Biochemist: The target is Coenzyme Q-binding protein COQ10 START domain-containing protein.

Target sequence: MFTLKQTQEIPVSLEEAWDFFSRPQNLNEITPPDLEFRITSGKPEPMHEGQIITYKIKVAPMIWNSWVTEIKAVKPGKQFIDEQRSGPYKFWHHLHQFESTDNGTLLKDLVNYSLPFGILGNVAHSLYVKNKLQKIFNFRRQILLEKFG

Starting antibody Fv: VH: DVQLQESGPSLVKPSQTLSLTCSVTGDSDTKRGWSWIRKFPGNRLEYMGYVRRGGETGYNPSLKSRISITRDTSKNQYYLDLNSVTTEDTATYYCANAPLDYWGQGTLVTVSA VL: DIVLTQSPATLSVTPGNSVSLSCRASQSVELFLHWYQQKSHESPRLLIKYAMRLESGIPSRFRGRGRGTRFRLSINSVETEDFGMYFCQQTESPNKTFGGGTKLEIK

Folding the sequences together gives this model.
């Protein structure tokens, strides 16, 4: 079991932050473009409890994997969880939390994940996934700074 | 749509302060960051600095001792002051939003005695 | 400061042919590399942001690729309206430097 944690303060109200992050297409905009992440479950709706969102992600040239996410534990203006139901991870649980601050909104991301059998026994492969996730969150941090900062 | 218009003097004497205004229509600067860029003779672009939505500024290190970027959100204007100019500051000056998808028309400023 | 080196300085092409422009960074800028076009007597125009994301309203014959220190802008089947200057810019650092530019001209 691996954990990735990131926090970032942005200078917008809690309501504005929630409105942006609770819309799946906006989350796609802050994802690295070379990931080629596509929502396939039709027109995205604002997040709600029990929502199923399906994606295709490019894992190699001309090779795409399916990803199915369930949205859980939605507390408007406070948090939501996206949890993998089917996809490339053995386990994926991403908590998004939002806190009002004197200078704006504090964004908190907590990802708990594990890799499929066989992959867990390969240290180089685990470092590869960890580094890739770190690059995704570094990109997210920087684009949010450009967009809101 | 966002539109930007630079204004200010076209001629400035050496050692004076170059002051330019960027007027913005169609958006609030509280939603975007704003930048100043200049283009020298010979087609070289130089990034000068920015002011973010939250008020944070960042300046090109080569200009840091003599540049100031400020804003007036009530007027949807932001300002460039460049102190102690020389003839090497002759350039076309642009304002642009971050992430630089909207640019003003540019204003040529000549520094000459 | 991060130095961006663009090559070639001038590129002559017959309309209808395809070209590729290069931008090399002195250190990694990840995906925070953007491409601009500037025609004579006009302001710069954003073509591609974040290395490969085509800006709205830009023709699909433009394509960007790269990550880290090496980037390319490709123009498939160059049209007469495409002639002008092309600049790369990085935004990885606070001093958001530009490359020296590539002039695309008719052969």
């Amino acid at each position: 079991m691996f954990t990735l944690k990131q926090t970032q303060e942005i200078p917008v109200s809690l309501e504005e932050a929630w409105d942006f992050f609770s819309r799946p297409q906006n989350l796609n905009e802050i994802t690295p473009p070379d990931l080629e992440f596509r929502i396939t479950s039709g027109k995205p709706e604002p997040m709600h409890e029990g929502q199923i969102i399906t994606y295709k992600i490019k894992v190699a040239p001309m090779i795409w994997n399916s990803w199915v996410t369930e949205i859980k534990a939605v507390k408007p203006g406070k948090q939501f969880i996206d949890e993998q139901r089917s996809g490339p991870y053995k386990f994926w649980h991403h908590l998004h939390q939002f806190e009002s601050t004197d200078n704006g909104t504090l964004l908190k991301d907590l990802v708990n994940y594990s890799l499929p059998f066989g992959i867990l026994g390969n240290v180089a492969h685990s470092l590869y996934v960890k580094n890739k996730l770190q690059k995704i969150f570094n990109f997210r941090r920087q684009i949010l700074l450009e967009k809101f900062g | 749509d966002v539109q930007l218009q630079e204004s200010g003097p076209s001629l400035v004497k050496p050692s004076q302060t170059l002051s330019l205004t960027c007027s913005v229509t169609g958006d609030s600067d509280t939603k975007r960051g704003w930048s100043w860029i200049r283009k020298f003779p010979g087609n070289r672009l130089e990034y000068m600095g920015y002011v973010r939505r939250g008020g944070e500024t960042g300046y090109n290190p080569s200009l840091k001792s003599r540049i100031s970027i400020t804003r007036d959100t009530s007027k949807n204007q932001y300002y460039l002051d460049l102190n102690s100019v020389t003839t090497e500051d002759t350039a076309t000056y642009y304002c642009a939003n971050a992430p630089l998808d909207y640019w003003g028309q540019g204003t040529l400023v000549t520094v000459s005695a | 400061d991060i130095v961006l080196t663009q090559s070639p300085a001038t590129l002559s092409v017959t309309p209808g042919n395809s070209v590729s422009l290069s931008c090399r960074a002195s250190q990694s800028v990840e995906l925070f590399l953007h491409w601009y076009q500037q025609k004579s007597h006009e302001s710069p125009r954003l073509l591609i942001k974040y290395a490969m994301r085509l800006e709205s309203g830009i023709p699909s014959r433009f394509r960007g690729r790269g990550r880290g220190t090496r980037f390319r802008l490709s123009i498939n089947s160059v049209e007469t309206e495409d002639f002008g200057m092309y600049f790369c810019q990085q935004t990885e650092s606070p001093n958001k430097t530009f490359g020296g530019g590539t002039k695309l001209e008719i052969k």

Structural biologist: Every structure and binding outcome here is computed, not measured.

Biochemist: Numbering each chain sequentially, what happens with heavy Arg52 to Met and Gly54 to Val, plus light Glu30 to Asp and Tyr50 to Asn?

Structural biologist: Heavy Arg52 rests against target Leu145 and Gly149, while heavy Gly54 and light Glu30 only graze the target. Light Tyr50 contacts target Phe139 and Ile143 and hydrogen-bonds to Glu146. The step is predicted to be very damaging. No reliable pose emerges, so the cause is unclear.

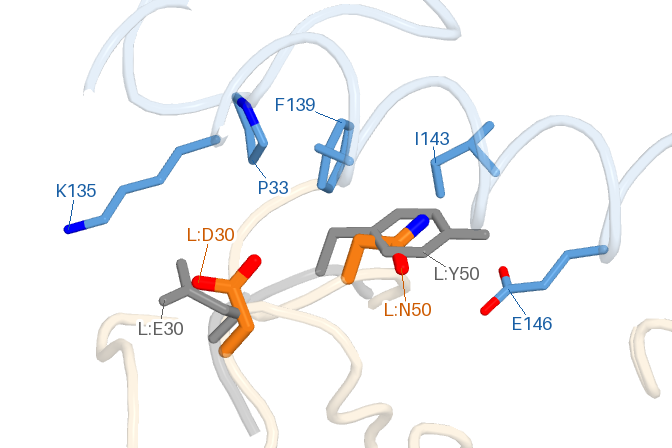
Light Tyr50 to Asn and Glu30 to Asp (old side chains gray, new orange), with target Lys135, Phe139, Ile143 and Glu146 in blue. These views use one predicted model apiece and draw its polar contacts as dashes; the text goes by what most predictions agree on, which may be fewer bonds.

Biochemist: And heavy Arg52 to Tyr and Pro99 to Met, with light Glu92 to Arg?

Structural biologist: Heavy Pro99 brushes target Glu146, and light Glu92's backbone hydrogen-bonds to target Gln142. These mutations are predicted to be tolerated. Heavy Tyr52 keeps arginine's contacts and Met99 reaches target Glu146 and Lys147, but the Gln142 bond and heavy Arg53's contact with target Phe148 disappear, perhaps cancelling the gain.

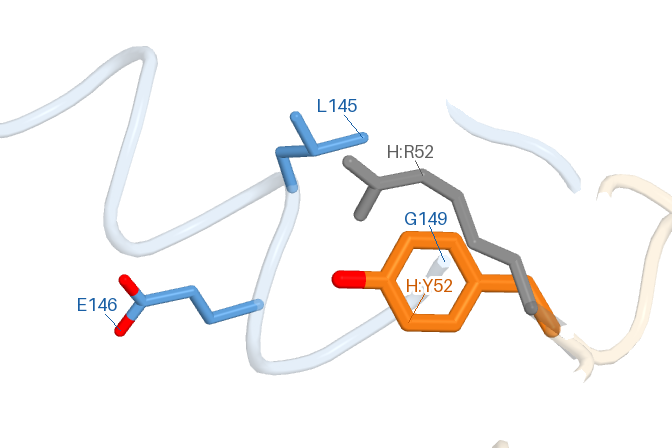
Heavy Arg52 to Tyr, with target Leu145, Glu146 and Gly149.

Biochemist: What about heavy Gly54 to Asp, with light Glu30 to Asp and Thr91 to Ser?

Structural biologist: Light Thr91 hydrogen-bonds to target Glu146 and, through its backbone, Gln142. This variant is a far poorer predicted binder. Serine preserves both bonds, neither aspartate holds a contact, and heavy Arg53 leaves target Phe148. That hardly explains so large a drop.

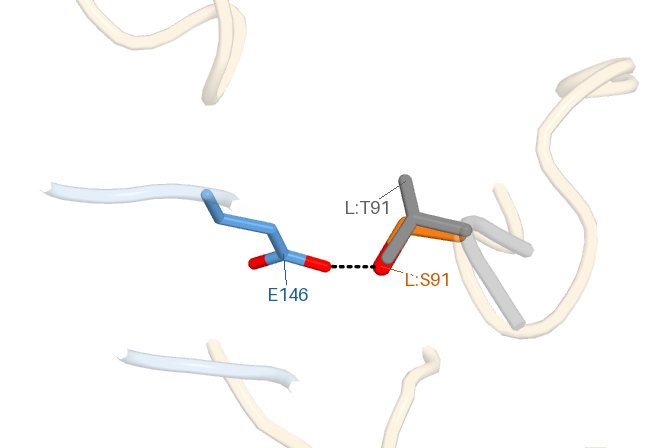
Light Thr91 to Ser, with target Glu146.

Biochemist: Next, light Leu31 to Ile, Phe32 to Leu and Tyr50 to Phe?

Structural biologist: Light Leu31 lies against target Pro32, Pro33 and Phe139, and light Phe32 against target Phe139 and Gln142. The combination is predicted to destabilize the complex severely. Its placement is uncertain, but reshaping these side chains together may spoil the hydrophobic fit around target Phe139.

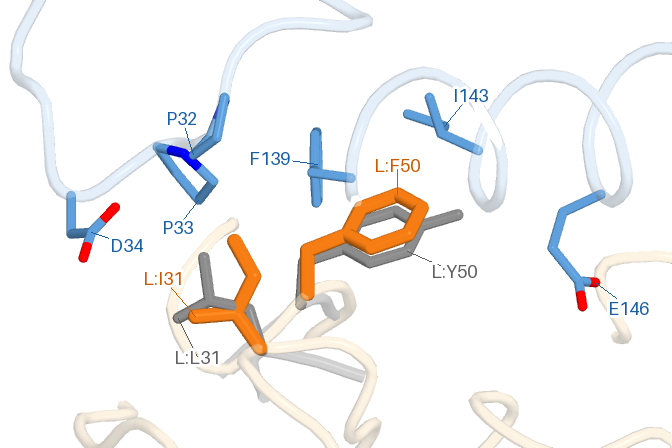
Light Tyr50 to Phe and Leu31 to Ile, with target Pro32, Pro33, Phe139 and Glu146.

Biochemist: Suppose light Tyr50 to Phe comes with light Thr91 to Val and heavy Lys31 to Gln?

Structural biologist: Heavy Lys31 has no lasting contact, while both light residues bond to target Glu146. Heavy damage is predicted, with no dependable pose. Removing both hydroxyls may leave that carboxylate without partners.

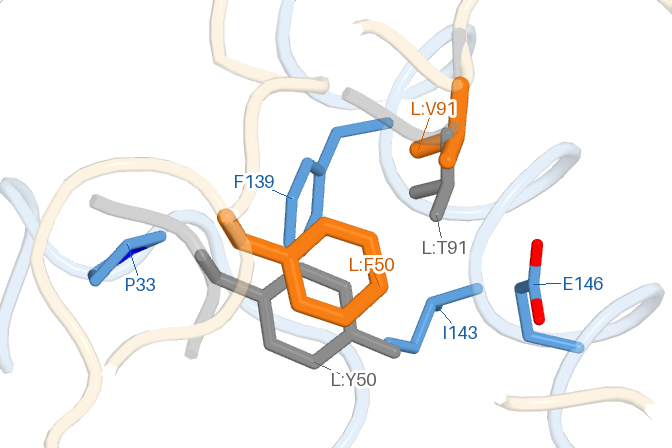
Light Tyr50 to Phe and Thr91 to Val, with target Phe139, Ile143 and Glu146.

Biochemist: How about heavy Arg53 to Asn and Gly54 to Ser, with light Tyr50 to Val?

Structural biologist: Heavy Arg53 forms a salt bridge with target Glu16, touches Phe148 and bonds to Gly149's backbone. Predicted binding is about unchanged. Neither new heavy residue engages, but heavy Arg32 takes over target Glu16 and Phe148. Light Val50 meets target Pro33 and Phe139, and light Phe32 picks up Ile143. Neighbors apparently compensate, so light Tyr50's hydroxyl is not always essential.

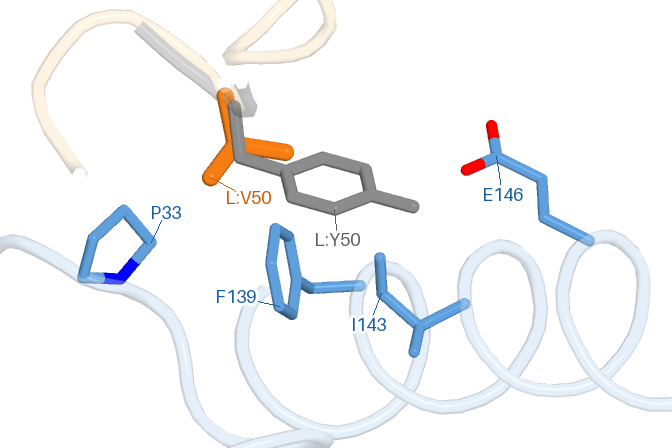
Light Tyr50 to Val, with target Pro33, Phe139, Ile143 and Glu146.

Biochemist: And heavy Arg52 to Gly, Gly54 to Asn and Ala98 to Asn?

Structural biologist: Heavy Ala98 makes no stable contact, unlike Arg52 beside target Leu145 and Gly149. The step is predicted to be tolerated. Heavy Gly52 loses those contacts and the asparagines merely skim the target, suggesting that the arginine contributes little.

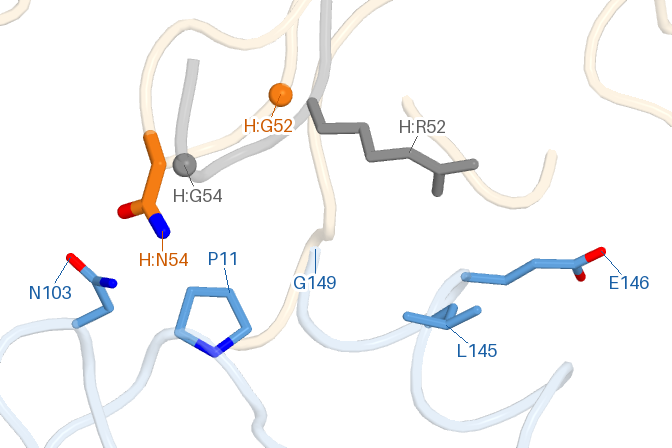
Heavy Arg52 to Gly and Gly54 to Asn, with target Pro11, Asn103, Leu145 and Gly149.

Biochemist: What of heavy Arg53 to Met, with light Leu31 to Met and Phe32 to Tyr?

Structural biologist: Heavy Arg53 pairs with target Glu16, and both light residues flank target Phe139. The result is a much poorer predicted binder, with no trustworthy pose. Since heavy Arg53 was replaceable earlier, I suspect the light mutations, though nothing isolates them.

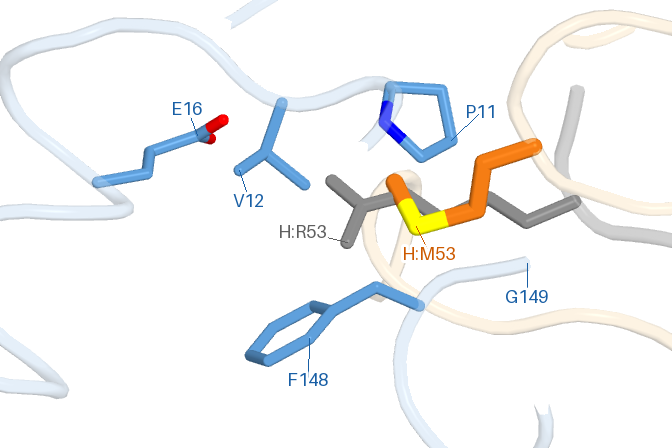
Heavy Arg53 to Met, with target Glu16, Phe148 and Gly149.

Biochemist: Now heavy Arg32 to Tyr, Pro99 to Met and Asp101 to Glu?

Structural biologist: Of these, only Pro99 reaches the target, grazing Glu146. The step is predicted to be advantageous, and it becomes the working design. Heavy Met99 lies against target Glu146, while heavy Tyr32 and Glu101 make no persistent contact. Methionine's reach may help, but it also appeared in a neutral step, so credit is uncertain.

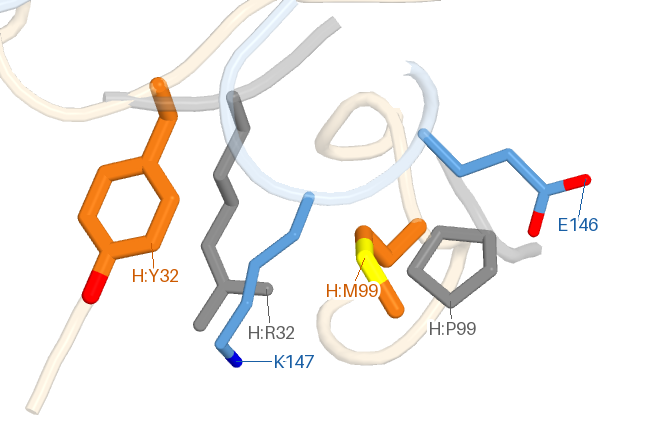
Heavy Pro99 to Met and Arg32 to Tyr, with target Glu146 and Lys147.

Biochemist: On that background, heavy Arg52 to Tyr and Gly54 to Lys, with light Thr91 to Ser and Glu92 to Arg?

Structural biologist: Here heavy Arg52 touches target Leu145 and Gly149, and heavy Gly54 is free. Light Thr91 bonds to target Gln142 and Glu146, while light Glu92 grazes Gln142. The mutations are predicted to stabilize the complex, and all join the working design. Heavy Tyr52 meets target Gly149, and heavy Lys54 reaches target Pro11. Both light backbones bond to target Gln142, though Ser91 lacks the Glu146 bond. The added contacts may outweigh the losses.

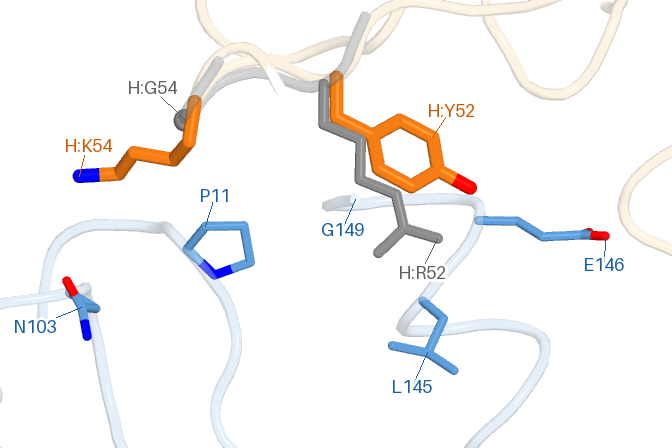
Heavy Arg52 to Tyr and Gly54 to Lys, with target Pro11, Leu145 and Gly149.

Biochemist: Then heavy Tyr52 to Trp and Arg53 to Lys, with light Arg53 to Leu?

Structural biologist: Heavy Tyr52 touches target Gly149, and heavy Arg53 contacts target Pro11, Val12 and Glu16. Light Arg53 bonds to the backbone of target Glu29 and Thr31. Little changes in predicted binding, so the working design stands. Heavy Trp52 spans target Lys147 to Gly149, heavy Tyr32 gains target Val12 and Phe148, and lysine keeps the Glu16 salt bridge. Leucine cannot make arginine's hydrogen bonds, possibly offsetting the extra packing.

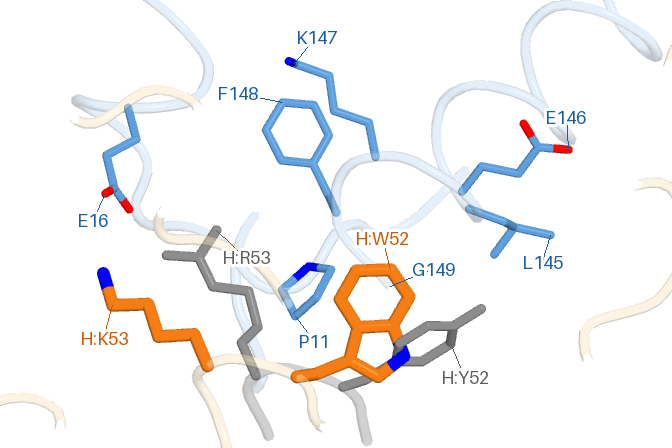
Heavy Tyr52 to Trp and Arg53 to Lys, with target Glu16, Lys147, Phe148 and Gly149.

Biochemist: What about heavy Gly55 to Asp, Glu56 to Tyr and Gly58 to Phe?

Structural biologist: None of the old residues holds a target contact. This is a better predicted binder and the new working design. Heavy Tyr56 settles against target Pro11, and aromatic rings generally suit proline. Heavy Tyr32 gains target Val12 and Phe148, and heavy Tyr52 bonds to target Glu146's backbone. Heavy Asp55 and Phe58 stay clear, but might shape the loop.

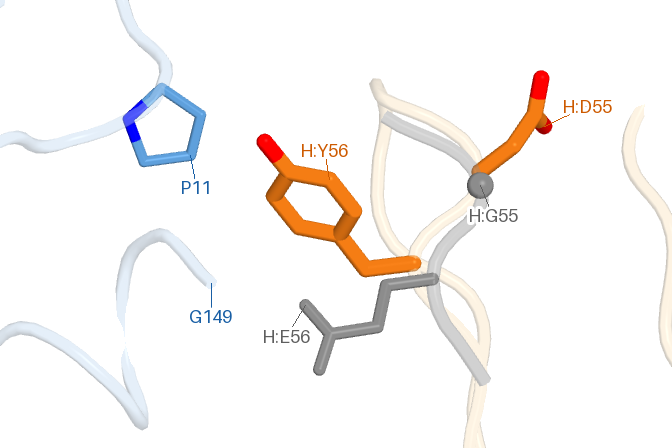
Heavy Glu56 to Tyr and Gly55 to Asp, with target Pro11 and Gly149.

Biochemist: And heavy Tyr32 to Asp, Tyr52 to Ser and Met99 to Gln?

Structural biologist: Together these cover target Val12 and the stretch from Glu146 to Gly149. The step is predicted to be strongly destabilizing. Heavy Gln99 keeps its contacts and bonds to target Glu146's backbone, but heavy Asp32 and Ser52 scarcely reach the target, and heavy Tyr56 leaves Pro11. Losing aromatic cover over target Phe148 is the likely cost.

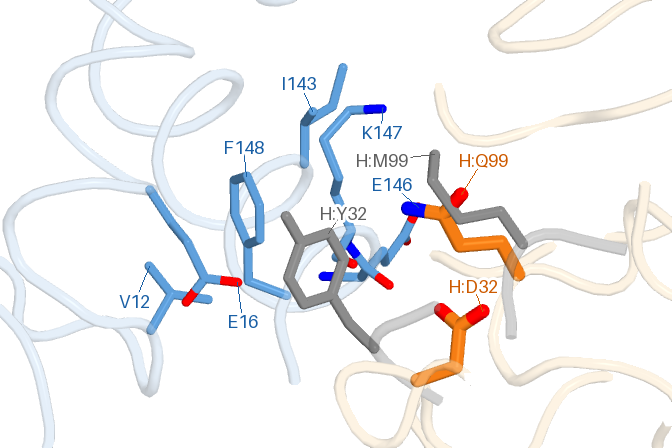
Heavy Met99 to Gln and Tyr32 to Asp, with target Val12, Glu146, Lys147 and Phe148.

Biochemist: What if heavy Tyr32 to Asp comes with light Phe32 to Tyr and Ser91 to Asn?

Structural biologist: Heavy Tyr32 covers target Val12, Lys147 and Phe148. Light Phe32 meets target Phe139 and Gln142, and light Ser91 now bonds to both Gln142 and Glu146. Predicted binding is far poorer, and the pose is unresolved. Both mutations at position 32 also featured in earlier damaging steps, so either could be responsible.

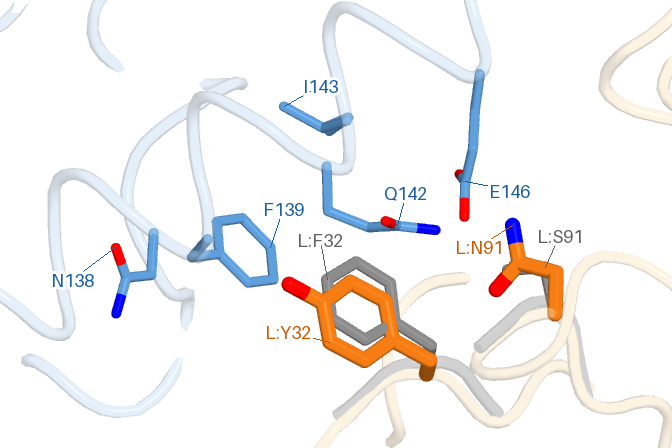
Light Phe32 to Tyr and Ser91 to Asn, overlaid on the working design's pose, with target Phe139, Gln142 and Glu146.

Biochemist: Which design comes out best?

Structural biologist: The working design from step twelve, which also carries steps nine and ten. It is a far better predicted binder than the start, with a confidently modelled interface.

Final sequence: VH: DVQLQESGPSLVKPSQTLSLTCSVTGDSDTKYGWSWIRKFPGNRLEYMGYVYRKDYTFYNPSLKSRISITRDTSKNQYYLDLNSVTTEDTATYYCANAMLEYWGQGTLVTVSA VL: DIVLTQSPATLSVTPGNSVSLSCRASQSVELFLHWYQQKSHESPRLLIKYAMRLESGIPSRFRGRGRGTRFRLSINSVETEDFGMYFCQQSRSPNKTFGGGTKLEIK

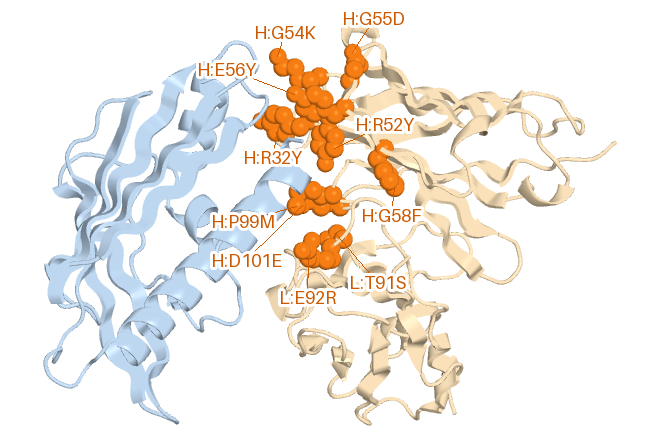
The whole final complex, with target pale blue, binder pale orange and changed side chains as orange spheres.

Biochemist: So what does this target want?

Structural biologist: The predictions favor hydrophobic cover for target Pro32, Pro33, Phe139 and Ile143, supplied by light Leu31, Phe32, Tyr50 and Met52. They favor hydroxyls at light 50 and 91 for target Glu146, and positive charge at heavy 53 for target Glu16. The retained light Arg53 and framework Arg67 serve the target's Glu29 and Thr31 backbone and Asp34, respectively. Gains accompany aromatics at heavy 32, 52 and 56, around target Pro11, Val12 and Phe148, with heavy Met99 beside target Glu146 and Lys147.

They disfavor replacing light Leu31 or Phe32, removing both hydroxyls, shrinking heavy Tyr32 and Tyr52 together, and aspartate at heavy 32 or light 30. Because mutations always came in groups, each single-position preference remains an inference.